The target is a FAS1-like dehydratase domain-containing protein from Actinomycetes: MGSARLGSTSVDGGPTREGGRGIDRAFIGTRLAPFTAEVDRSEVASFAEVLGLGGGVFADLGVARAAQHPDLPVPPTFLFGLEFRNPSDVLTAMGVELRHVLHVEQGFVYHRTAHAGERLTFSTVITDIYGRGGLEFVVQDTAVTDADGEPVADHHQIIAVRLPASGGEDR

The starting design is an 80-residue minibinder: MNVEITVTEGENVIEIAVSVFDDDLDLLADITIRKENGKLEVTIKFEQDVDDDDDDEALEEAYRFVLKVVNEGVEDIRRR

Computed backbone of the complex, before any changes:
């Protein structure tokens, strides 16, 4: 989903309000510095508890092993949390405050299940930035790889940031 | 919160579609969890109404519920 190009913005002949306080489009194509995180078993379990999934495969090692996992399996949405908890200077430079982010879309392709104890590397590219309805949308694609460089997951996400009301963007 | 779940099975594919609604039965998110030839794909599309400016706390609670549903659905589809 989402356009990889803001358009054909070079062809927008109508009234243009790009002088507002929108996110700088020069960030499109920016590659965030890759980071590596070791999946901490207790963090996986705590994440599961917060979501009301305590006592199950994501939180109890005995249950996980009975379900044929070598350790706690990483919940699909846990990886997104690692991305946000390892904030990129790029997002900060864009003026994005994570607590004000609206989640629009997330897409995951899992090539295999990851488990606690693995070291995973996250490589993100900002692929698009566009405005709609008073919001600024940021599109990111992340490749998640293991210690051998093998693919674990691909993550596509679209977030929206509210424009400041007093800023009256385009407005 | 309320959910509607549809399971579709084909020859090499299992798909779980979940629509999540608030207590007023307004759609909050559509979730698709699909396993095809051993490959797992998850899509979460949040229904945001930019004109309503919903309470941030309520949006966060809805988001956490959606994440829970996704994680449960993935585990369920893995066991099939």
């Amino acid at each position: 989903m989402g356009s990889a190009r803001l358009g054909s913005t070079s062809v927008d002949g109508g009234p243009t309000r790009e002088g507002g306080r929108g996110i700088d489009r020069a960030f499109i194509g920016t590659r965030l510095a890759p980071f590596t995180a070791e999946v901490d078993r207790s963090e996986v379990a705590s994440f599961a508890e917060v979501l009301g999934l305590g006592g199950g495969v994501f939180a109890d090692l005995g249950v996980a092993r009975a379900a044929q996992h070598p350790d706690l399996p990483v919940p699909p949405t846990f990886l997104f949390g690692l991305e946000f908890r390892n904030p990129s200077d790029v997002l900060t430079a864009m003026g994005v405050e994570l607590r004000h982010v609206l989640h629009v879309e997330q897409g995951f392709v899992y090539h295999r299940t990851a488990h606690a104890g693995e070291r995973l590397t996250f490589s993100t590219v900002i692929t698009d930035i566009y405005g709609r309805g008073g919001l600024e949308f940021v599109v990111q694609d992340t490749a998640v790889t293991d210690a051998d460089g093998e693919p674990v997951a691909d993550h596509h996400q679209i977030i929206a940031v509210r424009l400041p009301a007093s800023g009256g963007e385009d407005r | 919160m309320n959910v509607e779940i549809t399971v579709t099975e084909g020859e090499n594919v299992i798909e779980i579609a979940v629509s999540v609604f608030d207590d007023d039965l307004d759609l909050l998110a559509d979730i698709t969890i699909r396993k095809e030839n051993g490959k797992l794909e998850v899509t979460i599309k949040f229904e945001q109404d930019v004109d309503d400016d919903d309470d941030d706390e309520a949006l966060e609670e809805a988001y956490r519920f959606v994440l829970k549903v996704v994680n449960e659905g993935v585990e369920d589809i893995r066991r099939r």

The site combines an exposed β-strand edge with a largely nonpolar patch beside it. The binder's fourth strand pairs with that edge, its L40, V42, I44 and F46 forming backbone hydrogen bonds to target Y110, F108, Q106 and V104, respectively. The binder's helix lies across the patch, which includes target L51, L53, P75, P76 and T77. All structures and effects on binding described here are computed predictions, not laboratory measurements.

The first mutant, L40->Q/I44->V/Y63->A/R64->K, has much weaker predicted binding than the starting design. No reliable complex emerges, so only the old contacts can be read: binder L40 rests against target Y110, I44 against target Q106 and R64 against target L51, while Y63 meets target H103 and hydrogen bonds to target Q106. Disturbing strand and helix together probably removes too much packing, but no single substitution can be blamed.

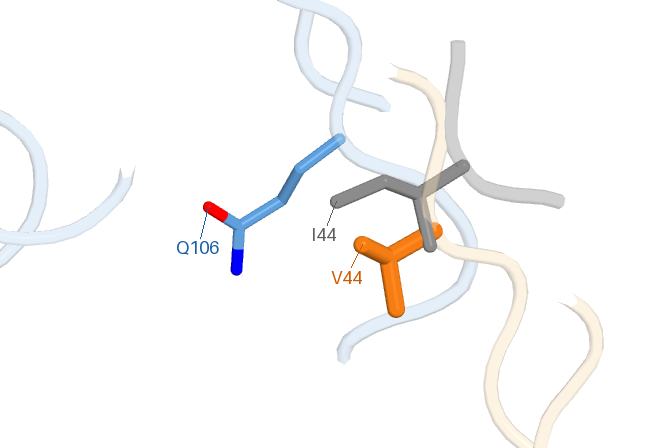
Binder I44->V beside target Q106, with the old side chain in gray, the new one in orange and the target in blue. These views use one predicted model apiece and draw its polar contacts as dashes; the text follows the consensus of the predictions, so the two can differ.

With E41->W/R78->V, predicted affinity falls. Tryptophan at binder position 41 reaches only target V109, as the glutamate does. Valine at 78 cannot make the arginine's hydrogen bond to target H69, and binder N71 also loses its bond to the backbone of target T77. These polar losses along the helix may account for the decline.

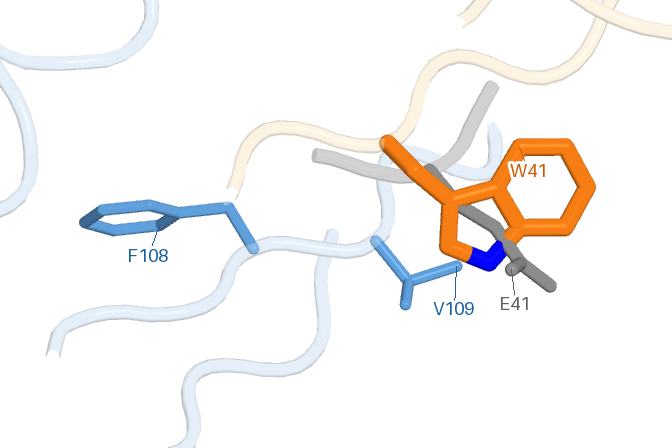
Binder E41->W with target F108 and V109.

V50->N/K68->Y binds more weakly than the starting design in the prediction. Binder K68 lies along target L51, G52 and L53, whereas the tyrosine keeps G52 and L53 but leaves L51. In the binder's loop, N50 gives up a faint contact with target L135. A rigid ring may follow this surface less well than a flexible lysine, although its effect is not isolated.

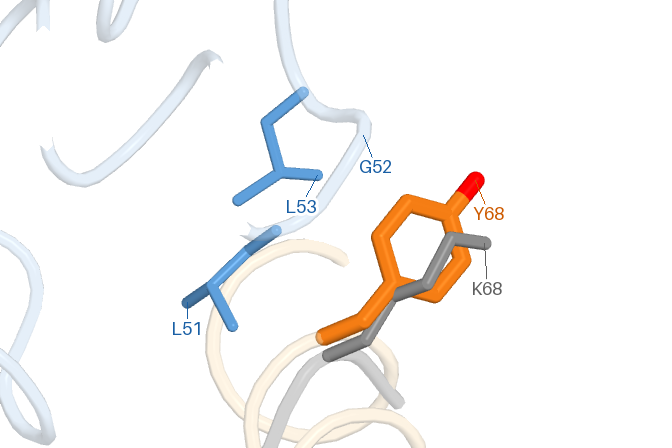
Binder K68->Y with target L51, G52 and L53.

Predicted affinity falls for K39->H/E75->F. Histidine at binder position 39 loses the lysine's contact with target V109, while F75 settles against target V57 and F58, which the glutamate only grazes. Covering nonpolar residues would ordinarily help, so the contacts do not clearly explain the result.

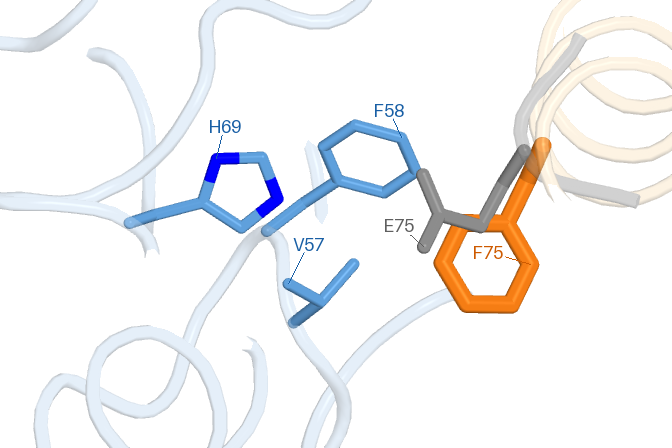
Binder E75->F with target V57, F58 and H69.

D49->Q/E75->L strengthens predicted binding and becomes the running best. Binder position 49 has no lasting target contact as either aspartate or glutamine. L75, however, turns the glutamate's marginal approach to target V57 and F58 into real packing. Placing a medium-sized aliphatic side chain against these hydrophobic residues is the likely benefit, though removing the charge at 49 may contribute.

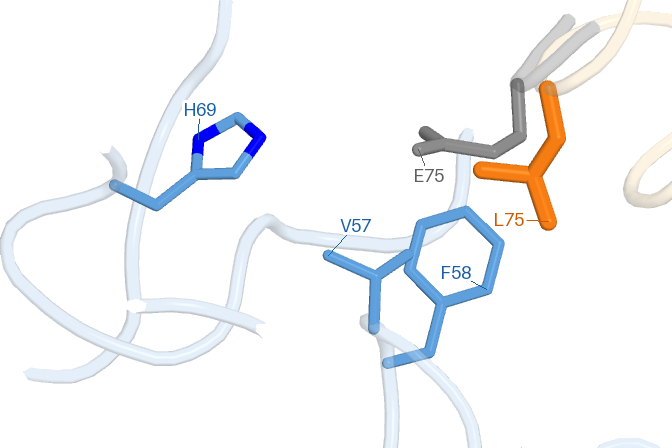
Binder E75->L with target V57, F58 and H69.

On this new background, E41->S/Q48->E gives weaker predicted binding. Binder S41 still touches target V109, but E48 loses the glutamine's hydrogen bond to the backbone of target H103 and merely brushes target L135. Glutamate lacks the amide's donor group, which could explain that loss. Elsewhere, binder D52 gains a salt bridge to target R162 and binder Y63 reaches target F80, while packing is lost between binder I44 and F46 and target Q106, and between binder N71 and target T77.

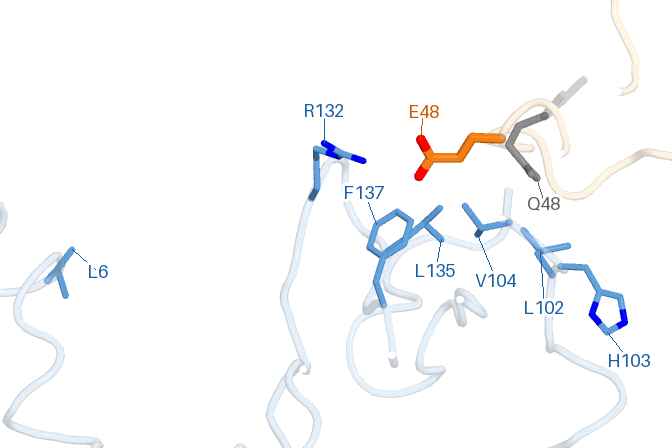
Binder Q48->E with nearby target residues, including L102, H103, V104 and L135.

For L40->S/E41->H/N71->S/L75->P, predicted affinity falls sharply. The binder can no longer be placed on the target with confidence. In the running best, binder L40 and E41 contact target Y110 and V109, N71 hydrogen bonds to target T77, and L75 covers target V57 and F58. The serines may be too short to replace their predecessors, and proline can distort a helix, so several causes are plausible.

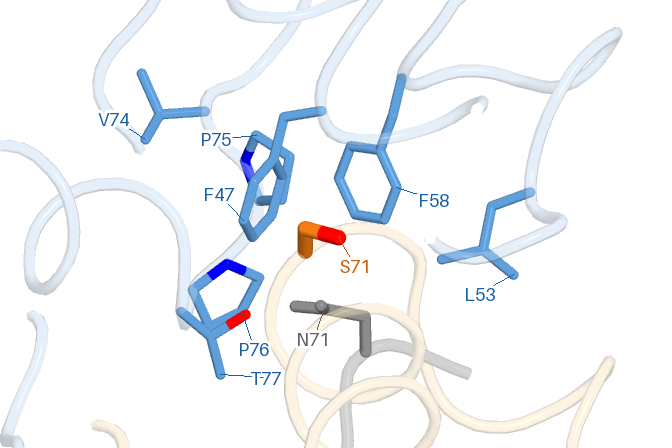
Binder N71->S, with the mutant laid onto the earlier design's pose, near target L53, P75, P76 and T77.

L40->V/V50->I/E60->F/R64->V weakens predicted binding. Binder V40 keeps the backbone bond to target Y110 but no longer packs against it, and V64 scarcely reaches target L51. Binder I50 only skims target L135 and R162, and F60 finds no stable partner. The binder also shifts, and its I44 loses packing with target Q106. Valine may simply lack the reach needed at 40 or 64.

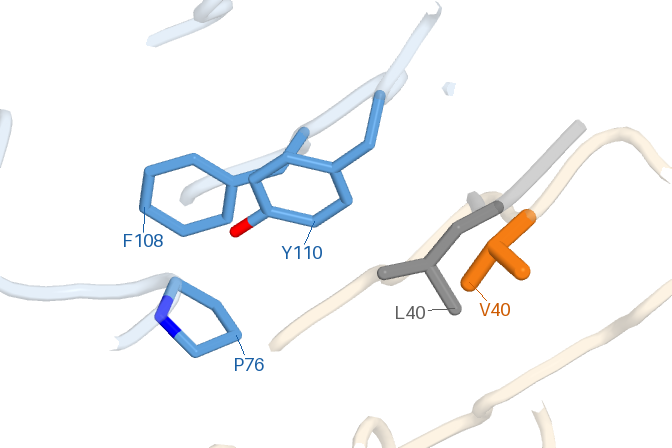
Binder L40->V with target P76, F108 and Y110.

Predicted binding is weaker with E72->D/L75->Y. Shortening binder residue 72 by a methylene nearly withdraws it from target L53, while Y75 still lies against target V57 and F58. Either the lost reach or the larger, more polar ring could be responsible. Both mutants with an aromatic residue at 75 fare worse than their parents, which suggests a preference for leucine without proving it.

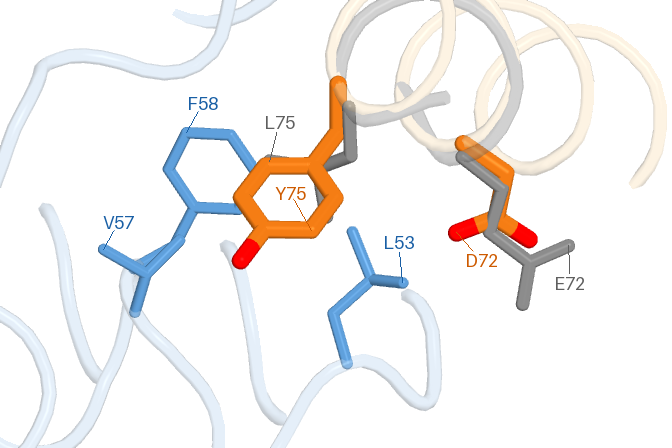
Binder E72->D/L75->Y with target L53, V57 and F58.

With V42->A/N71->D, predicted affinity rises, and both substitutions enter the running best. Binder D71 preserves the hydrogen bonds to the side chain and backbone of target T77 and trades contact with target L53 for P75 and P76. T77 sits near the start of a target helix, where a carboxylate is generally a good partner for an exposed backbone NH. Binder A42 keeps its backbone bond to target F108 but loses the packing there, and the side chains of binder I44, F46 and Y63 lose interactions with target Q106. The aspartate is thus the likelier source of the gain, though it is not tested alone.

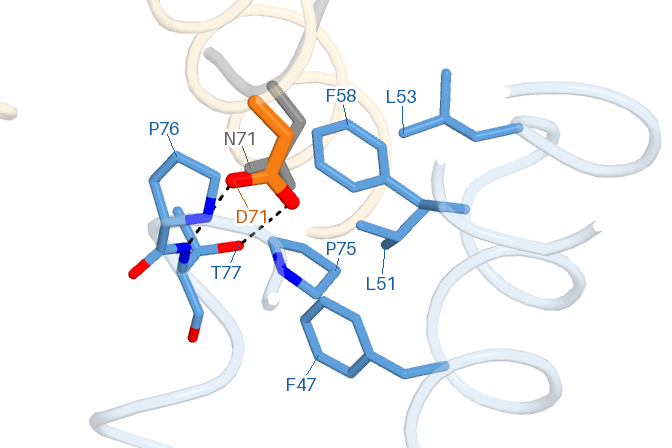
Binder N71->D with nearby target residues, including L53, P75, P76 and T77.

L67->A/D71->N makes predicted binding much weaker. Binder L67 spans target L51 and T77, whereas alanine only grazes target L53, F58 and P75 in a shifted pose. The restored N71 lies against target V57 and F58 and does not recover its bonds to T77. Binder R64, V70 and E72 also lose contacts, despite new ones for L40 and Y63. Since asparagine bonds to T77 in earlier designs, the missing leucine probably unseats the helix.

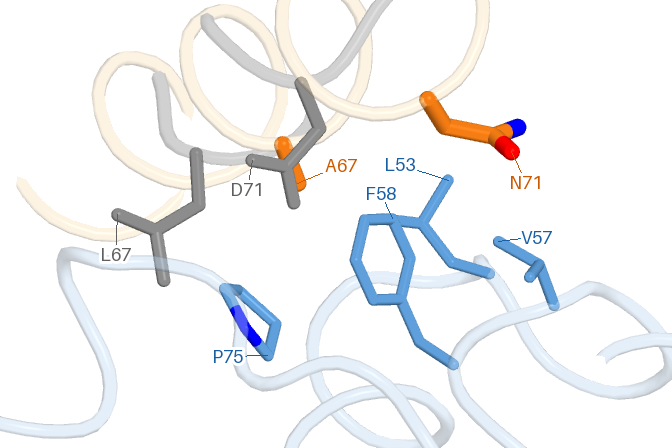
Binder L67->A/D71->N, with the old binder laid onto the new pose, near target L53, V57, F58 and P75.

A large fall in predicted affinity follows F46->D/V70->L, and no dependable binding mode remains. In the running best, binder F46 rests on target H103 and V104 and pairs with the V104 backbone, while binder V70 touches target T77. Aspartate replaces a broad nonpolar ring with a charge and is poorly suited to strands, but crowding by the larger residue at 70 cannot be excluded.

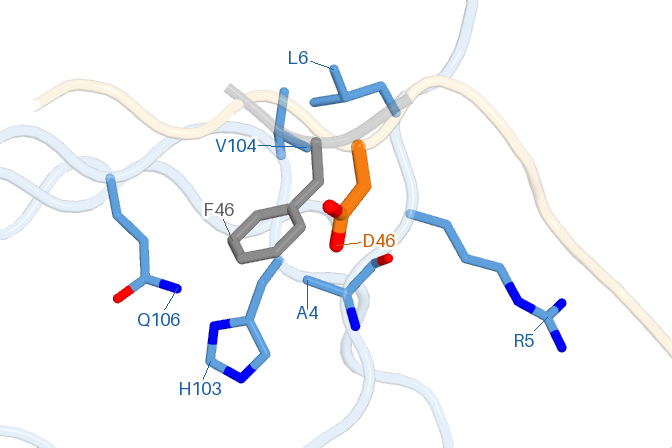
Binder F46->D with nearby target residues, including H103, V104 and Q106.

The mutant A42->Q/R64->Y/L67->Y/V74->W is predicted to bind far more weakly. Binder Q42 gains packing with target F108 and Y110, Y64 moves to target L53, and Y67 extends to target F47, L53 and P75. However, binder W74 loses the valine's contacts with target P76 and Y110, V70 leaves target T77, and D71 loses its packing and backbone bond there. The added bulk appears to prevent the helix from seating closely.

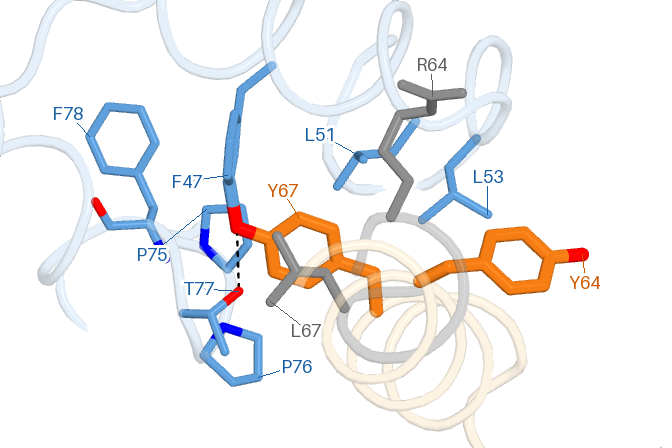
Binder R64->Y/L67->Y, with the old binder laid onto the new pose, near target F47, L51, L53, P75 and T77.

Predicted binding is stronger for E41->S/D51->Y/D52->I/R64->N, which becomes the running best. The binder's loop aspartates have no persistent target contact in the parent. In their place, Y51 lies against target H100 and L102 and hydrogen bonds to target R162, while I52 nestles among target F84, L98, V101 and H103 and pairs with the V101 backbone. Their neighbors follow: binder V50 forms a backbone bond with target H103, and binder Q49 engages target L102 and R162. Binder S41 and N64 merely retain contact with target V109 and L51, respectively. The gain therefore seems to come from the loop, which extends the strand pairing and covers more nonpolar surface.

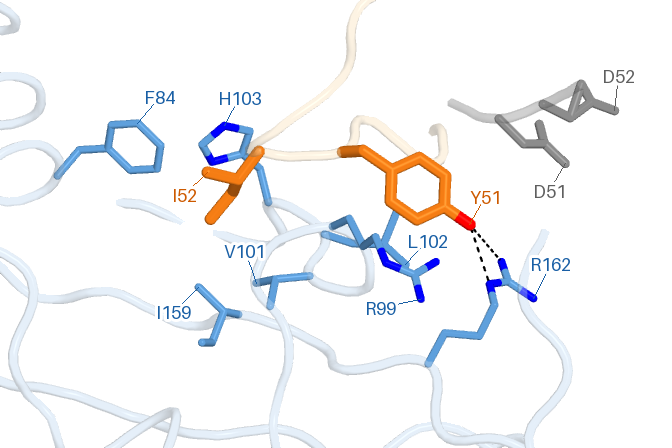
Binder D51->Y/D52->I, with the old binder laid onto the new pose, near target F84, V101, L102, H103 and R162.

Predicted affinity falls steeply with L67->A/R78->K. Binder K78 preserves the arginine's hydrogen bond to target T113. A67 still touches target L51 and T77 but no longer reaches target F47. Binder F46 also loses packing with target V104, while binder D53 and Y63 pick up target R99 and F80. Both mutants containing L67->A suffer large losses, suggesting that leucine fills a hydrophobic space that alanine leaves open.

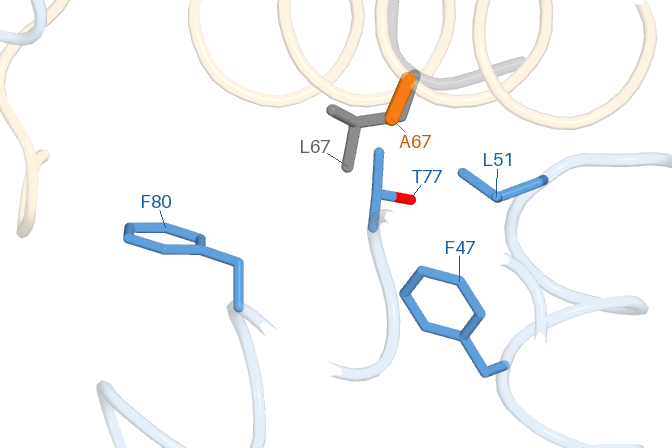
Binder L67->A with target F47, L51, T77 and F80.

D30->A/K39->I leaves predicted binding essentially unchanged and is not carried forward. Position 30, on the binder's third strand, makes no sustained target contact in either form. Binder I39 only brushes target V109 and Y110, so the lysine's closer contact with V109 appears to matter little.

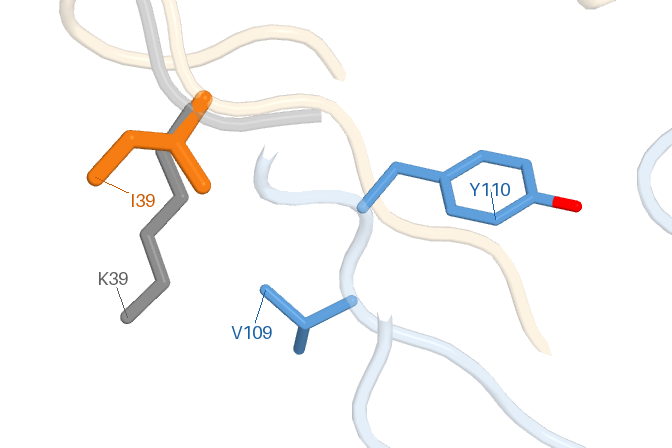
Binder K39->I with target V109 and Y110.

The best design overall carries E41->S/V42->A/D49->Q/D51->Y/D52->I/R64->N/N71->D/E75->L, with a confidently modelled interface and much stronger predicted binding than the start: MNVEITVTEGENVIEIAVSVFDDDLDLLADITIRKENGKLSATIKFEQQVYIDDDDEALEEAYNFVLKVVDEGVLDIRRR

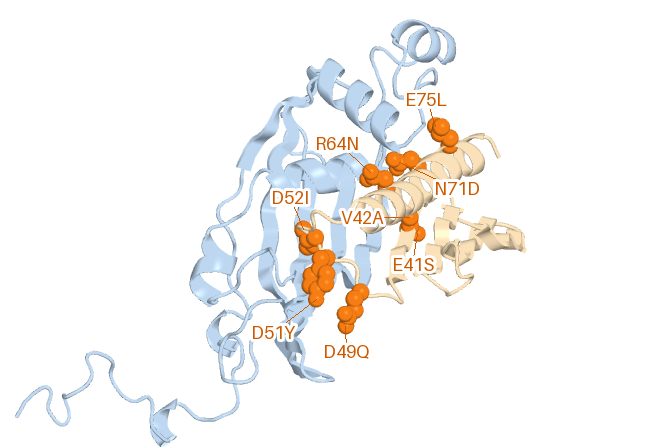
The final complex, with the target in pale blue, the binder in pale orange and side chains that differ from the start as orange spheres.

The predictions favor a binder that pairs with the target's strand edge all the way from V101 to Y110. Binder positions 40, 42, 44 and 46 supply the core backbone bonds, with leucine at 40 against target Y110 and phenylalanine at 46 against target H103 and V104; small residues suffice at 41 and 42. The following loop does best with tyrosine at 51, facing target L102 and R162, and isoleucine at 52, beside target F84, L98 and V101.

On the binder's helix, the favored residues are leucine at 67 for target F47, L51 and T77, a hydrogen-bond acceptor such as aspartate at 71 for target T77, compact valines at 70 and 74, and leucine at 75 for target V57 and F58. Because substitutions always come in groups, each preference is an inference. On that basis, the predictions argue against alanine at 67, shorter or polar residues at 40, acidic residues at 46 or 48, proline in the helix, and bulky aromatic rings added to its contact face.